Client: The target is a YkgJ family cysteine cluster protein from Planctomycetaceae.

Target sequence: MFDSEQQREEFDRAVDEIYDWVDAQVRAASPRCEISGRCCKFREYGHRLYITAVESERLQQAELPDDRRDWTVEQVRQQCPYQVQGRCTAREHRPLGCRIYFCDPSFDEKSCEITEEALNRLKRIHEEFDQPWIYQDLASYLGRESGK

Starting minibinder sequence: NLVEFSEEEKEFLRKNNFKVLKFLPHDGPKDATPEELAEPKRIYRKLKDHFGDPFEMFQHIRRAIQ

Predicted structure:
Amino acid sequence: MFDSEQQREEFDRAVDEIYDWVDAQVRAASPRCEISGRCCKFREYGHRLYITAVESERLQQAELPDDRRDWTVEQVRQQCPYQVQGRCTAREHRPLGCRIYFCDPSFDEKSCEITEEALNRLKRIHEEFDQPWIYQDLASYLGRESGK
Amino acid sequence: NLVEFSEEEKEFLRKNNFKVLKFLPHDGPKDATPEELAEPKRIYRKLKDHFGDPFEMFQHIRRAIQ
Repeated sequence: MFDSEQQREEFDRAVDEIYDWVDAQVRAASPRCEISGRCCKFREYGHRLYITAVESERLQQAELPDDRRDWTVEQVRQQCPYQVQGRCTAREHRPLGCRIYFCDPSFDEKSCEITEEALNRLKRIHEEFDQPWIYQDLASYLGRESGK
Repeated sequence: NLVEFSEEEKEFLRKNNFKVLKFLPHDGPKDATPEELAEPKRIYRKLKDHFGDPFEMFQHIRRAIQ
């Protein structure tokens, strides 16, 4: 919990700087990528997207379509609710993992280096601003429990 | 730290470390066979009881294959 609106804005700016750094690293490496879709199709491509609790709060500032708002944890584990018609509607609220996912095997080693550095930076600013490092799959934050 | 890998496991991880971390909370890619997922799943099981955080698992793998 932030002590002030200014502290929250400073934290958000620090997160955005990490995201900008990641986007620049990815642009420089020029990996082959389908612009959207795969990182958000969890069941089809067999992965989970891990985010921090604070990243989830930032992500949830993006509006969900009405038909996605009540998805269960299991439904979100199959597909991100922010993917609409093959495009991510979270826009600037996309968490770290959405920015570094690619289907290009030649990028795997560089992606690993970028991910490690970005997560180190993200963990440090969580500590600096006294935010808990809770790092879980996206569905645990966005999905409804069965029986609501 | 305490999770040791054989040389065969290290070689697998040099080529496939992302499969252990990116794929294994799920059953793997939609079209993957059980045979393709056997080694990643086995390695994940070695790690999950020693690290509560996927980032720590990731760091451990990176150190092991250097």

Consultant: All structures and binding effects discussed here are computed predictions, not experimental findings.

Client: Does the binder hold the target more firmly with F18L/G28A/R62Y? Its F18 rests against target D108 and C112, G28 grazes target G46, and R62 forms a salt bridge with target E116.

Consultant: No, far less firmly, by prediction. No reliable bound arrangement emerges. Losing both an aromatic contact and a charge pair may be responsible, but their effects cannot be separated.

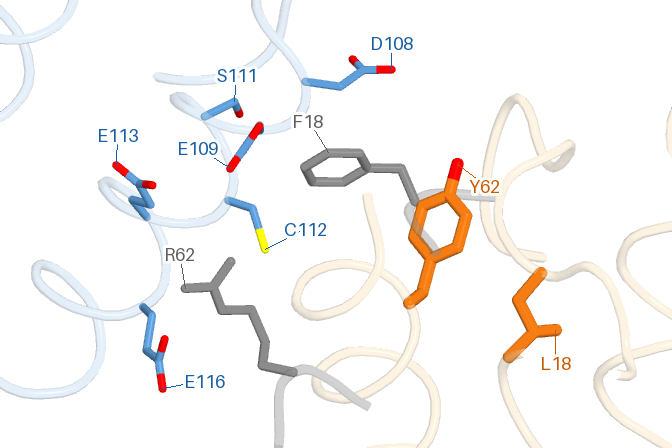
F18L/R62Y overlaid on the earlier pose near target D108, C112 and E116, with old side chains gray, new ones orange and target residues blue. Only one of the repeated predictions is pictured each time, with dashes for its possible hydrogen bonds; the text goes by what most predictions agree on, which may be fewer bonds.

Client: What does K30Y/D53V/P54M do to affinity? Binder K30 makes a backbone hydrogen bond with target E44, D53 hydrogen-bonds to target W133, and P54 sits against target Y50 and Y135.

Consultant: It sharply lowers predicted affinity, leaving the binder's placement uncertain. Any of these substitutions could disturb a close fit.

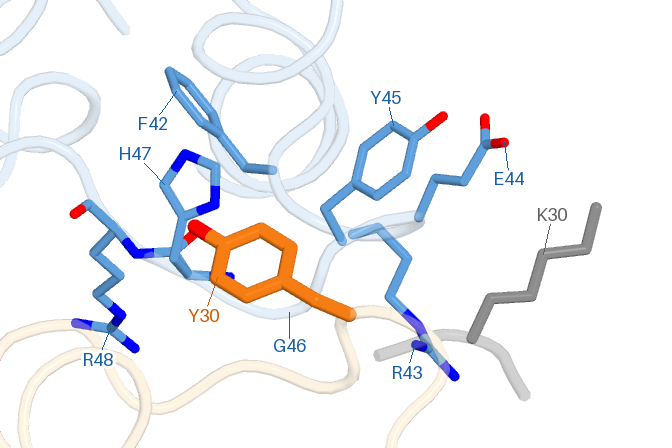
K30Y overlaid on the earlier pose near target R43, E44 and Y45.

Client: With F55D alone, would binding remain the same? F55, in binder helix 3, lies against target L119, N120 and K123.

Consultant: No, predicted binding would fall steeply, with no dependable pose. Small, charged aspartate probably cannot replace a ring covering leucine and the hydrocarbon part of lysine.

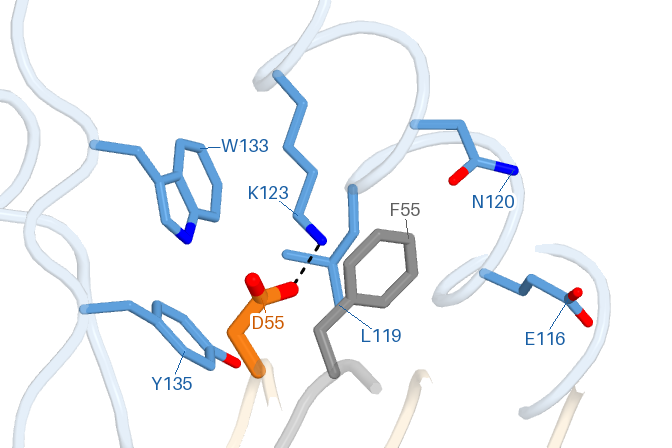
F55D beside target L119, N120 and K123.

Client: Is the target held more firmly with K22M/G52K? K22, in binder helix 1, shares a backbone hydrogen bond with target R48, while binder loop residue G52 has no lasting contact.

Consultant: Yes, more firmly in the prediction, making this the best design so far. The binder shifts: M22 brushes target Y50, K52 has no stable partner, K30 gains target R43, and F55 gains target E116. The repositioning may matter more than either new side chain's contacts.

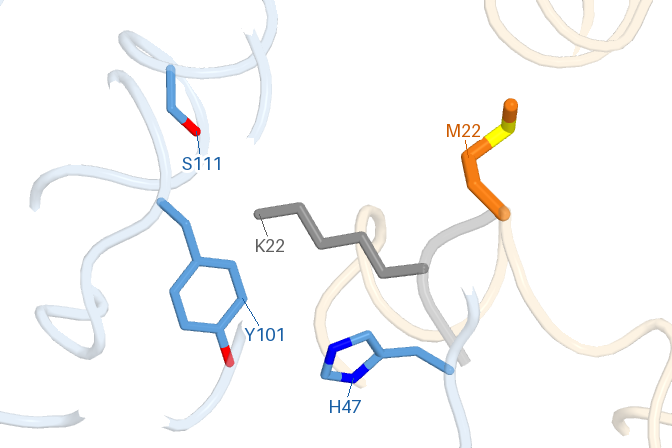
K22M with target H47, Y101 and S111.

Client: Building on that, how does G28K/R63W affect affinity? Binder G28 now hydrogen-bonds through its backbone to target R43, and R63 pairs with target E116.

Consultant: It lowers predicted affinity. K28 only skims target R43, W63 makes no sustained contact, and binder K30 loses R43. Removing a salt bridge and placing lysine near arginine could both hurt.

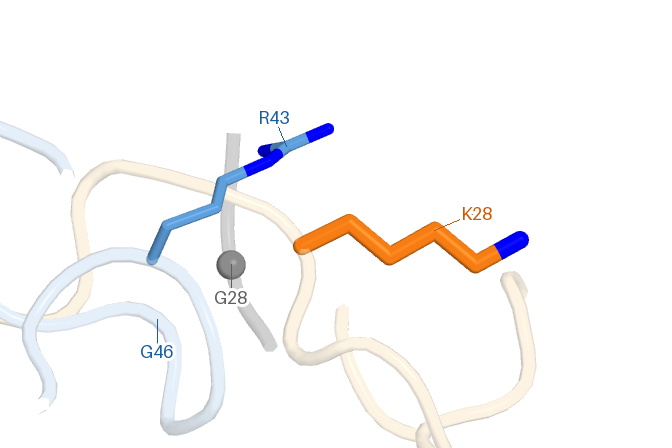
G28K near target R43 and G46.

Client: Would binding be unchanged by K30S/F55W/R62A? Binder K30 touches target R43 and E44; F55 meets target E116, L119, N120, K123 and Y135; R62 bridges to target E109 and E116 and touches C112.

Consultant: No, it is expected to decrease. S30 makes a backbone bond with target E44, W55 reaches target W133 but leaves N120 and K123, and A62 loses contact. The missing salt bridges are one plausible cost.

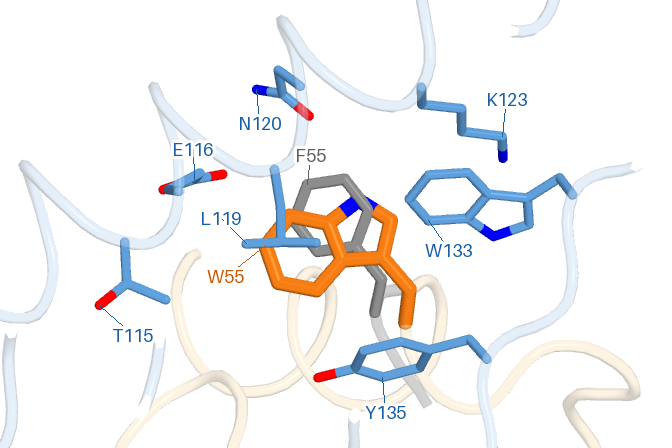
F55W among target E116, L119, W133 and Y135.

Client: I'm curious whether M22L/P29K tightens the hold. Binder M22 lightly touches target Y50, and loop residue P29 leans on target Y45 and G46.

Consultant: No, the predicted hold is about as firm, so neither substitution carries forward. L22 forms a backbone bond with target Y50 and nestles among residues including L96, I100 and L119, while K29 retains only target G46. Losses elsewhere, such as binder F58's contact with target C112, may offset the added burial.

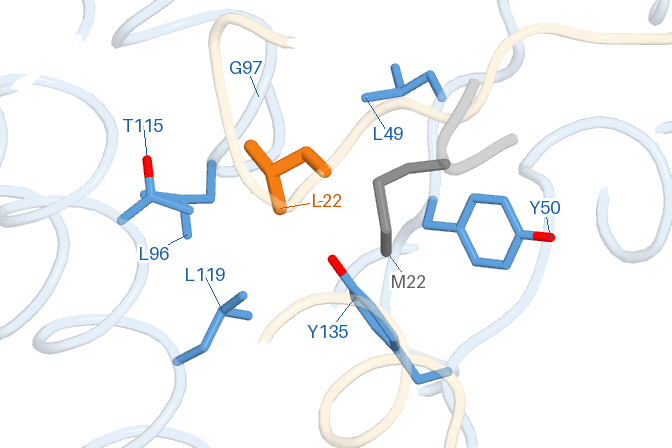
M22L near target Y50, L96 and L119, with the old binder overlaid on the new pose.

Client: Tell me what P25Y/P29G does to affinity. Binder P25 grazes target R48, and P29 still rests on target Y45 and G46.

Consultant: It lowers computed affinity. Y25 finds no steady partner, G29 only brushes target G46, and binder R62 loses its bridge to target E109. Replacing rigid prolines may loosen this stretch.

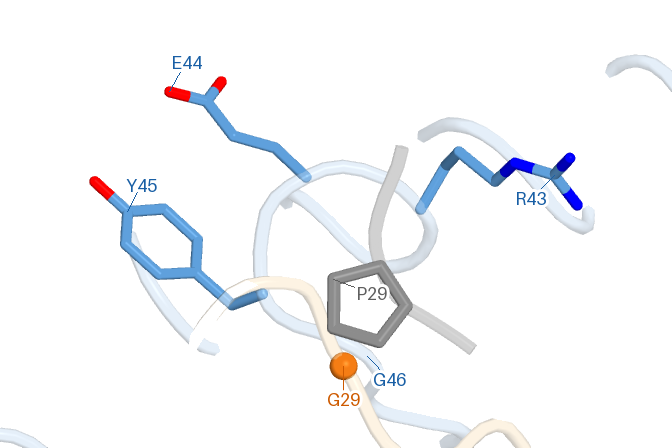
P29G beside target Y45 and G46.

Client: If N17I/P25I/D27G were the only difference, would binding stay level? These binder residues lightly touch target D108, R48 and R43, respectively.

Consultant: No, predicted binding would increase greatly, and this candidate becomes the best design so far. I25 meets target Y135, G27 skims target G46, and I17 has no lasting contact. The pose shifts, bringing binder F18 against target E109 and E113, and binder L21 against target C112. Helix 1 may sit better, though no single substitution can take credit.

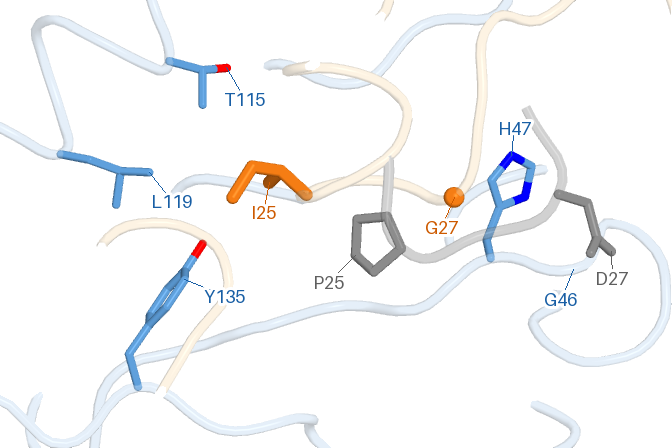
P25I/D27G near target G46, L119 and Y135, with the old binder overlaid on the new pose.

Client: Does adding P40L give a firmer hold? P40, in binder helix 2, has no regular contact with the target.

Consultant: Yes, the modelled hold is firmer, so P40L is kept. L40 also stays off the target, but binder L21 gains target T115 and E116, and H26 hydrogen-bonds to T115, while binder K30 leaves target Y101, F102 and C103. Leucine suits helices better than proline, so the benefit may be indirect.

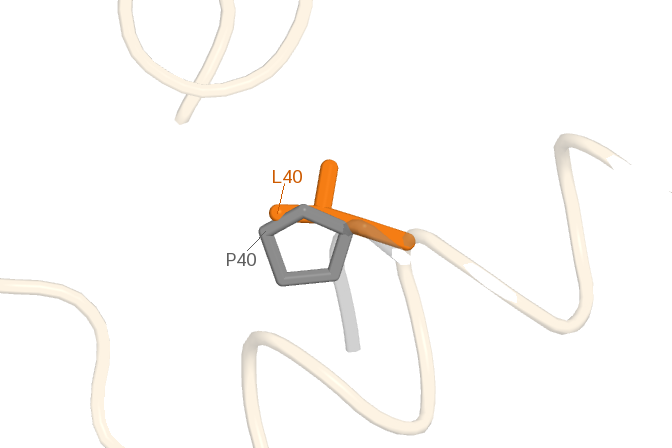
P40L, with no target residue close enough to draw.

Client: What happens to affinity with Q59F? Q59, in binder helix 3, hydrogen-bonds to target N120 and K123.

Consultant: Predicted affinity drops sharply. F59 lies against target E116 and N120, but its ring cannot replace those hydrogen bonds, suggesting that this site prefers the amide.

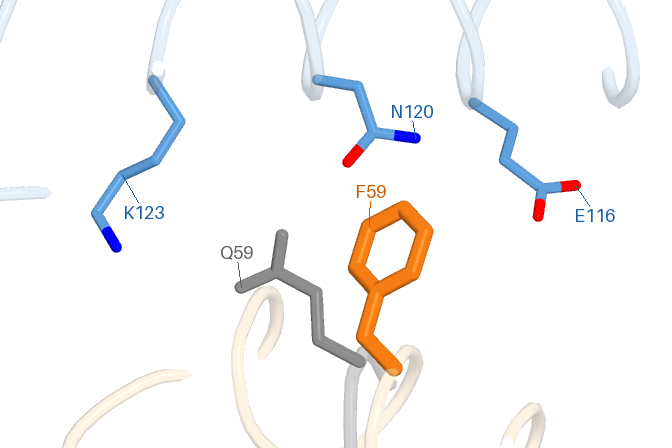
Q59F beside target E116, N120 and K123.

Client: Would I25E/G27T/Q59Y leave binding as it is? Binder I25 now grazes target R48, Y50, T115, L119 and Y135; G27 skims target G46 and R48; Q59 has those same hydrogen bonds.

Consultant: No, computed binding would decrease greatly, with no trustworthy pose. A charge in largely nonpolar surroundings, a less flexible loop and the lost amide could each contribute.

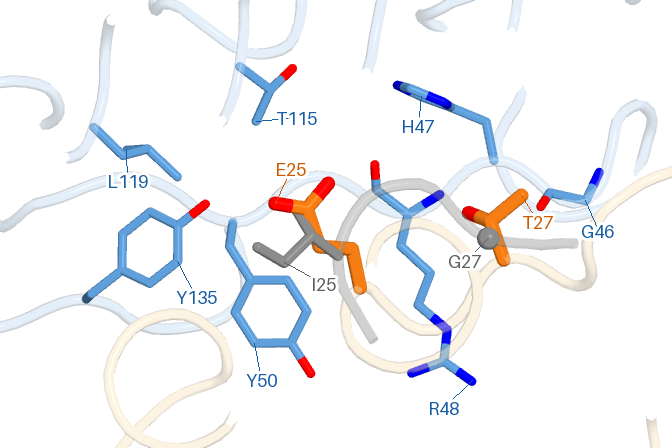
I25E/G27T overlaid on the earlier pose near target G46, R48, L119 and Y135.

Client: Does L24W strengthen binding? L24, in binder helix 1, makes only glancing contact with target R48 and Y50.

Consultant: No, it is predicted to weaken binding greatly. W24 touches the same residues just as lightly, while binder H26 loses its backbone bond with target R48 and its packing against T115. The bulky ring may dislodge this neighboring anchor.

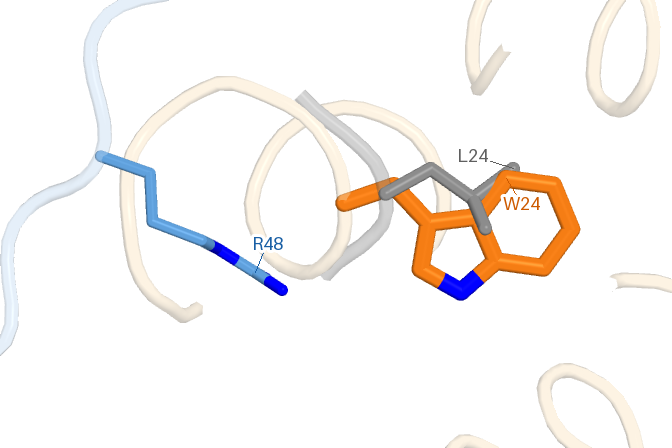
L24W near target R48.

Client: How does K30G change affinity? Binder K30 currently hydrogen-bonds to the backbone of target Y45.

Consultant: It lowers expected affinity. G30 makes no persistent contact, so the loop probably loses a useful tether.

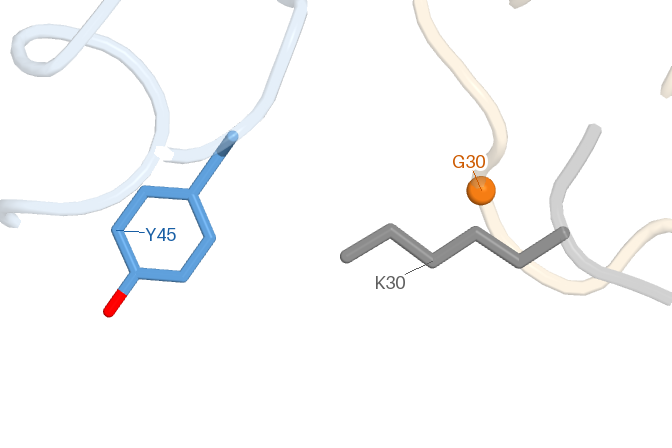
K30G near target Y45.

Client: Would binding hold steady with I25Q/G27Y/F58Y? Binder I25 and G27 have their light contacts around target Y135 and G46, and F58 rests against target E116.

Consultant: No, predicted binding would fall greatly. Q25 hydrogen-bonds to target Y135, Y58 to target E116, and Y27 meets target H47 and Y101, but binder H26 loses target T115. The new hydrogen bonds may not repay the cost of stripping water from polar groups.

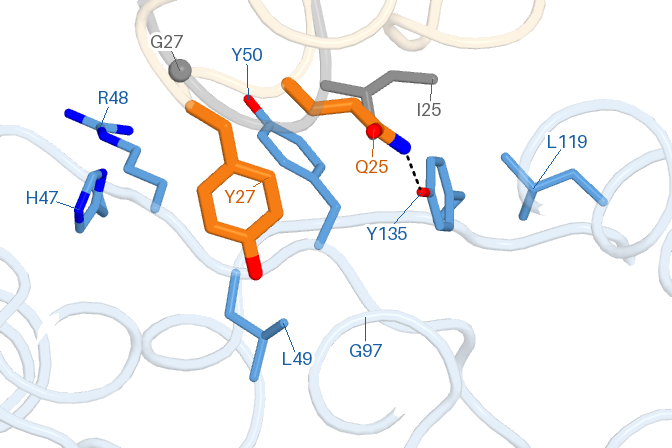
I25Q/G27Y among target H47, R48, Y50 and Y135.

Client: Is the target bound more firmly with D53L? Binder loop residue D53 hydrogen-bonds to target W133 and touches Y135.

Consultant: No, far less firmly in the prediction, and without a credible pose. Leucine is similar in size, but its side chain accepts no hydrogen bond, which points to aspartate's polar group as important.

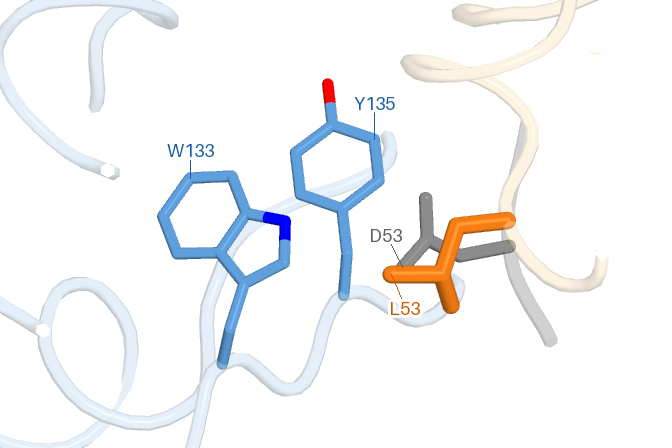
D53L beside target W133 and Y135.

Client: What does D53A/F55H do to affinity? Binder D53 has those same partners, and F55 covers target L119, N120, K123 and Y135.

Consultant: It greatly lowers modelled affinity, and the placement is unresolved. That fits the single substitutions at both positions: alanine removes a hydrogen-bond acceptor, and histidine is smaller and more polar than phenylalanine.

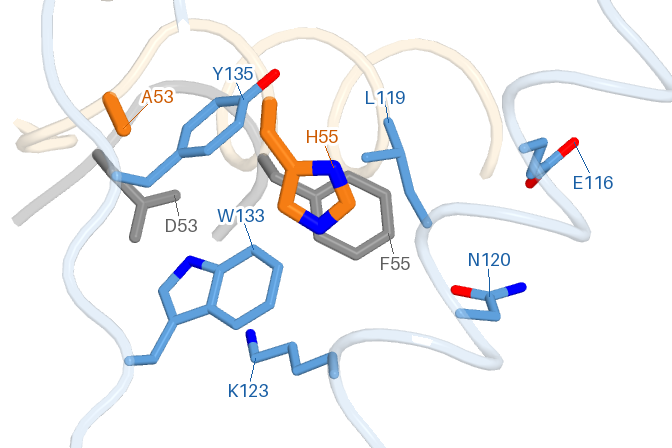
D53A/F55H near target L119, K123, W133 and Y135.

Client: Would binding be the same with I25S/K52I? Binder I25 skims the patch around target L119 and Y135, and K52 now hydrogen-bonds to the backbone of target W133.

Consultant: No, a large decrease is predicted. S25 makes only faint contacts, I52 has no steady partner, and binder H26 loses target T115. Both the lost nonpolar bulk and the missing lysine bond may matter.

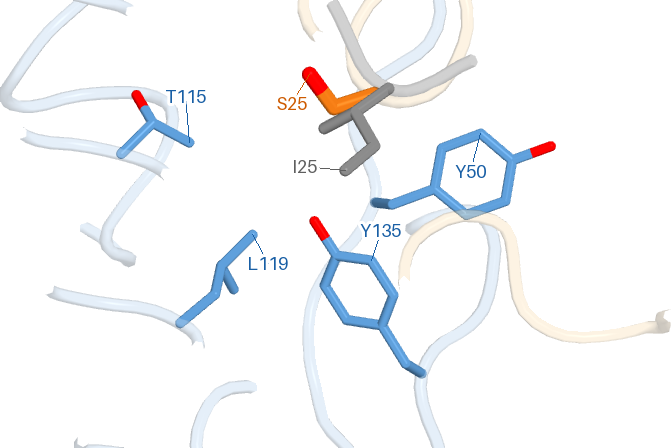
I25S among target Y50, T115, L119 and Y135.

Client: Does F18Y/L24N/F55G improve the hold? Binder F18 lies against target E109, C112 and E113, L24 brushes target R48 and Y50, and F55 covers the patch around target L119.

Consultant: No, the predicted hold is far weaker, with no convincing pose. Removing the ring at binder position 55 is a likely cause, though the other substitutions may contribute.

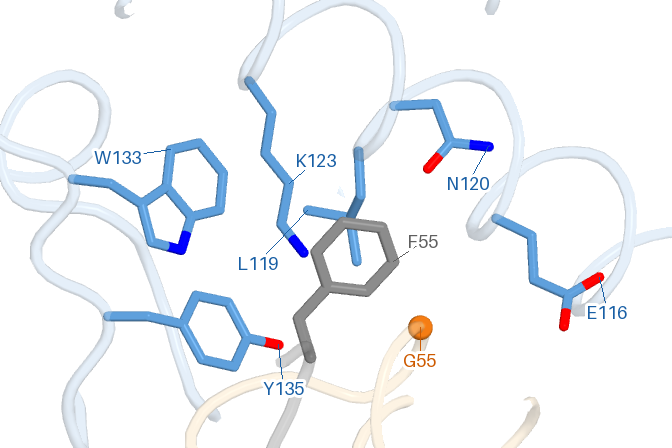
F55G beside target L119, N120, K123 and Y135.

Client: Which candidate is best overall?

Consultant: The one combining K22M/G52K, N17I/P25I/D27G and P40L. It is predicted to bind far better than the start, with a confidently modelled interface.

Its sequence: NLVEFSEEEKEFLRKNIFKVLMFLIHGGPKDATPEELAELKRIYRKLKDHFKDPFEMFQHIRRAIQ

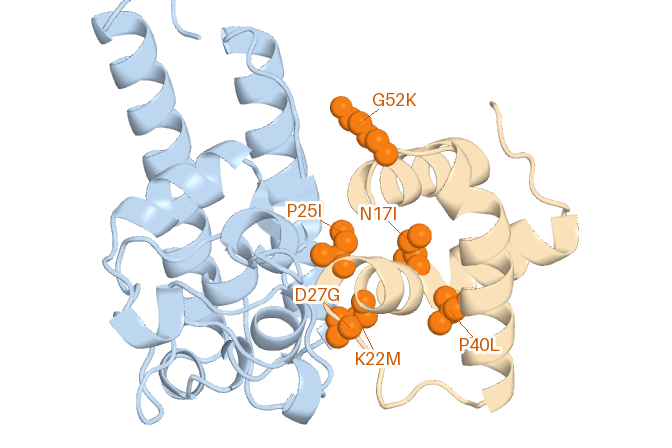
The whole final complex, with the target pale blue, the binder pale orange and side chains that differ from the start as orange spheres.

Client: What does this target want from a binder?

Consultant: The predictions favor nonpolar side chains along the target's helix, flanked by specific polar contacts. In binder helix 1, F18, L21 and M22 gather around target C112, while H26 bonds to target R48 and T115. In helix 3, P54 fits against target Y50 and Y135, and phenylalanines at 55 and 58 cover the surface around target L119 and E116.

The favored polar contacts use binder lysines at 30 and 52 to reach the backbones of target Y45 and W133, aspartate at 53 for W133, and glutamine at 59 for target N120 and K123. Binder E56 and R62 supply opposite charges for target K123 and E116.

The predictions also favor leucine at binder position 40, away from the interface, and isoleucine at 25 with glycine at 27, although those two are only seen alongside other substitutions. They argue against a small or polar residue at 55, a nonpolar one at 53, an aromatic at 59, tryptophan at 24 and glycine at 30. Extra contacts offer little predicted benefit when they come at the expense of these anchors.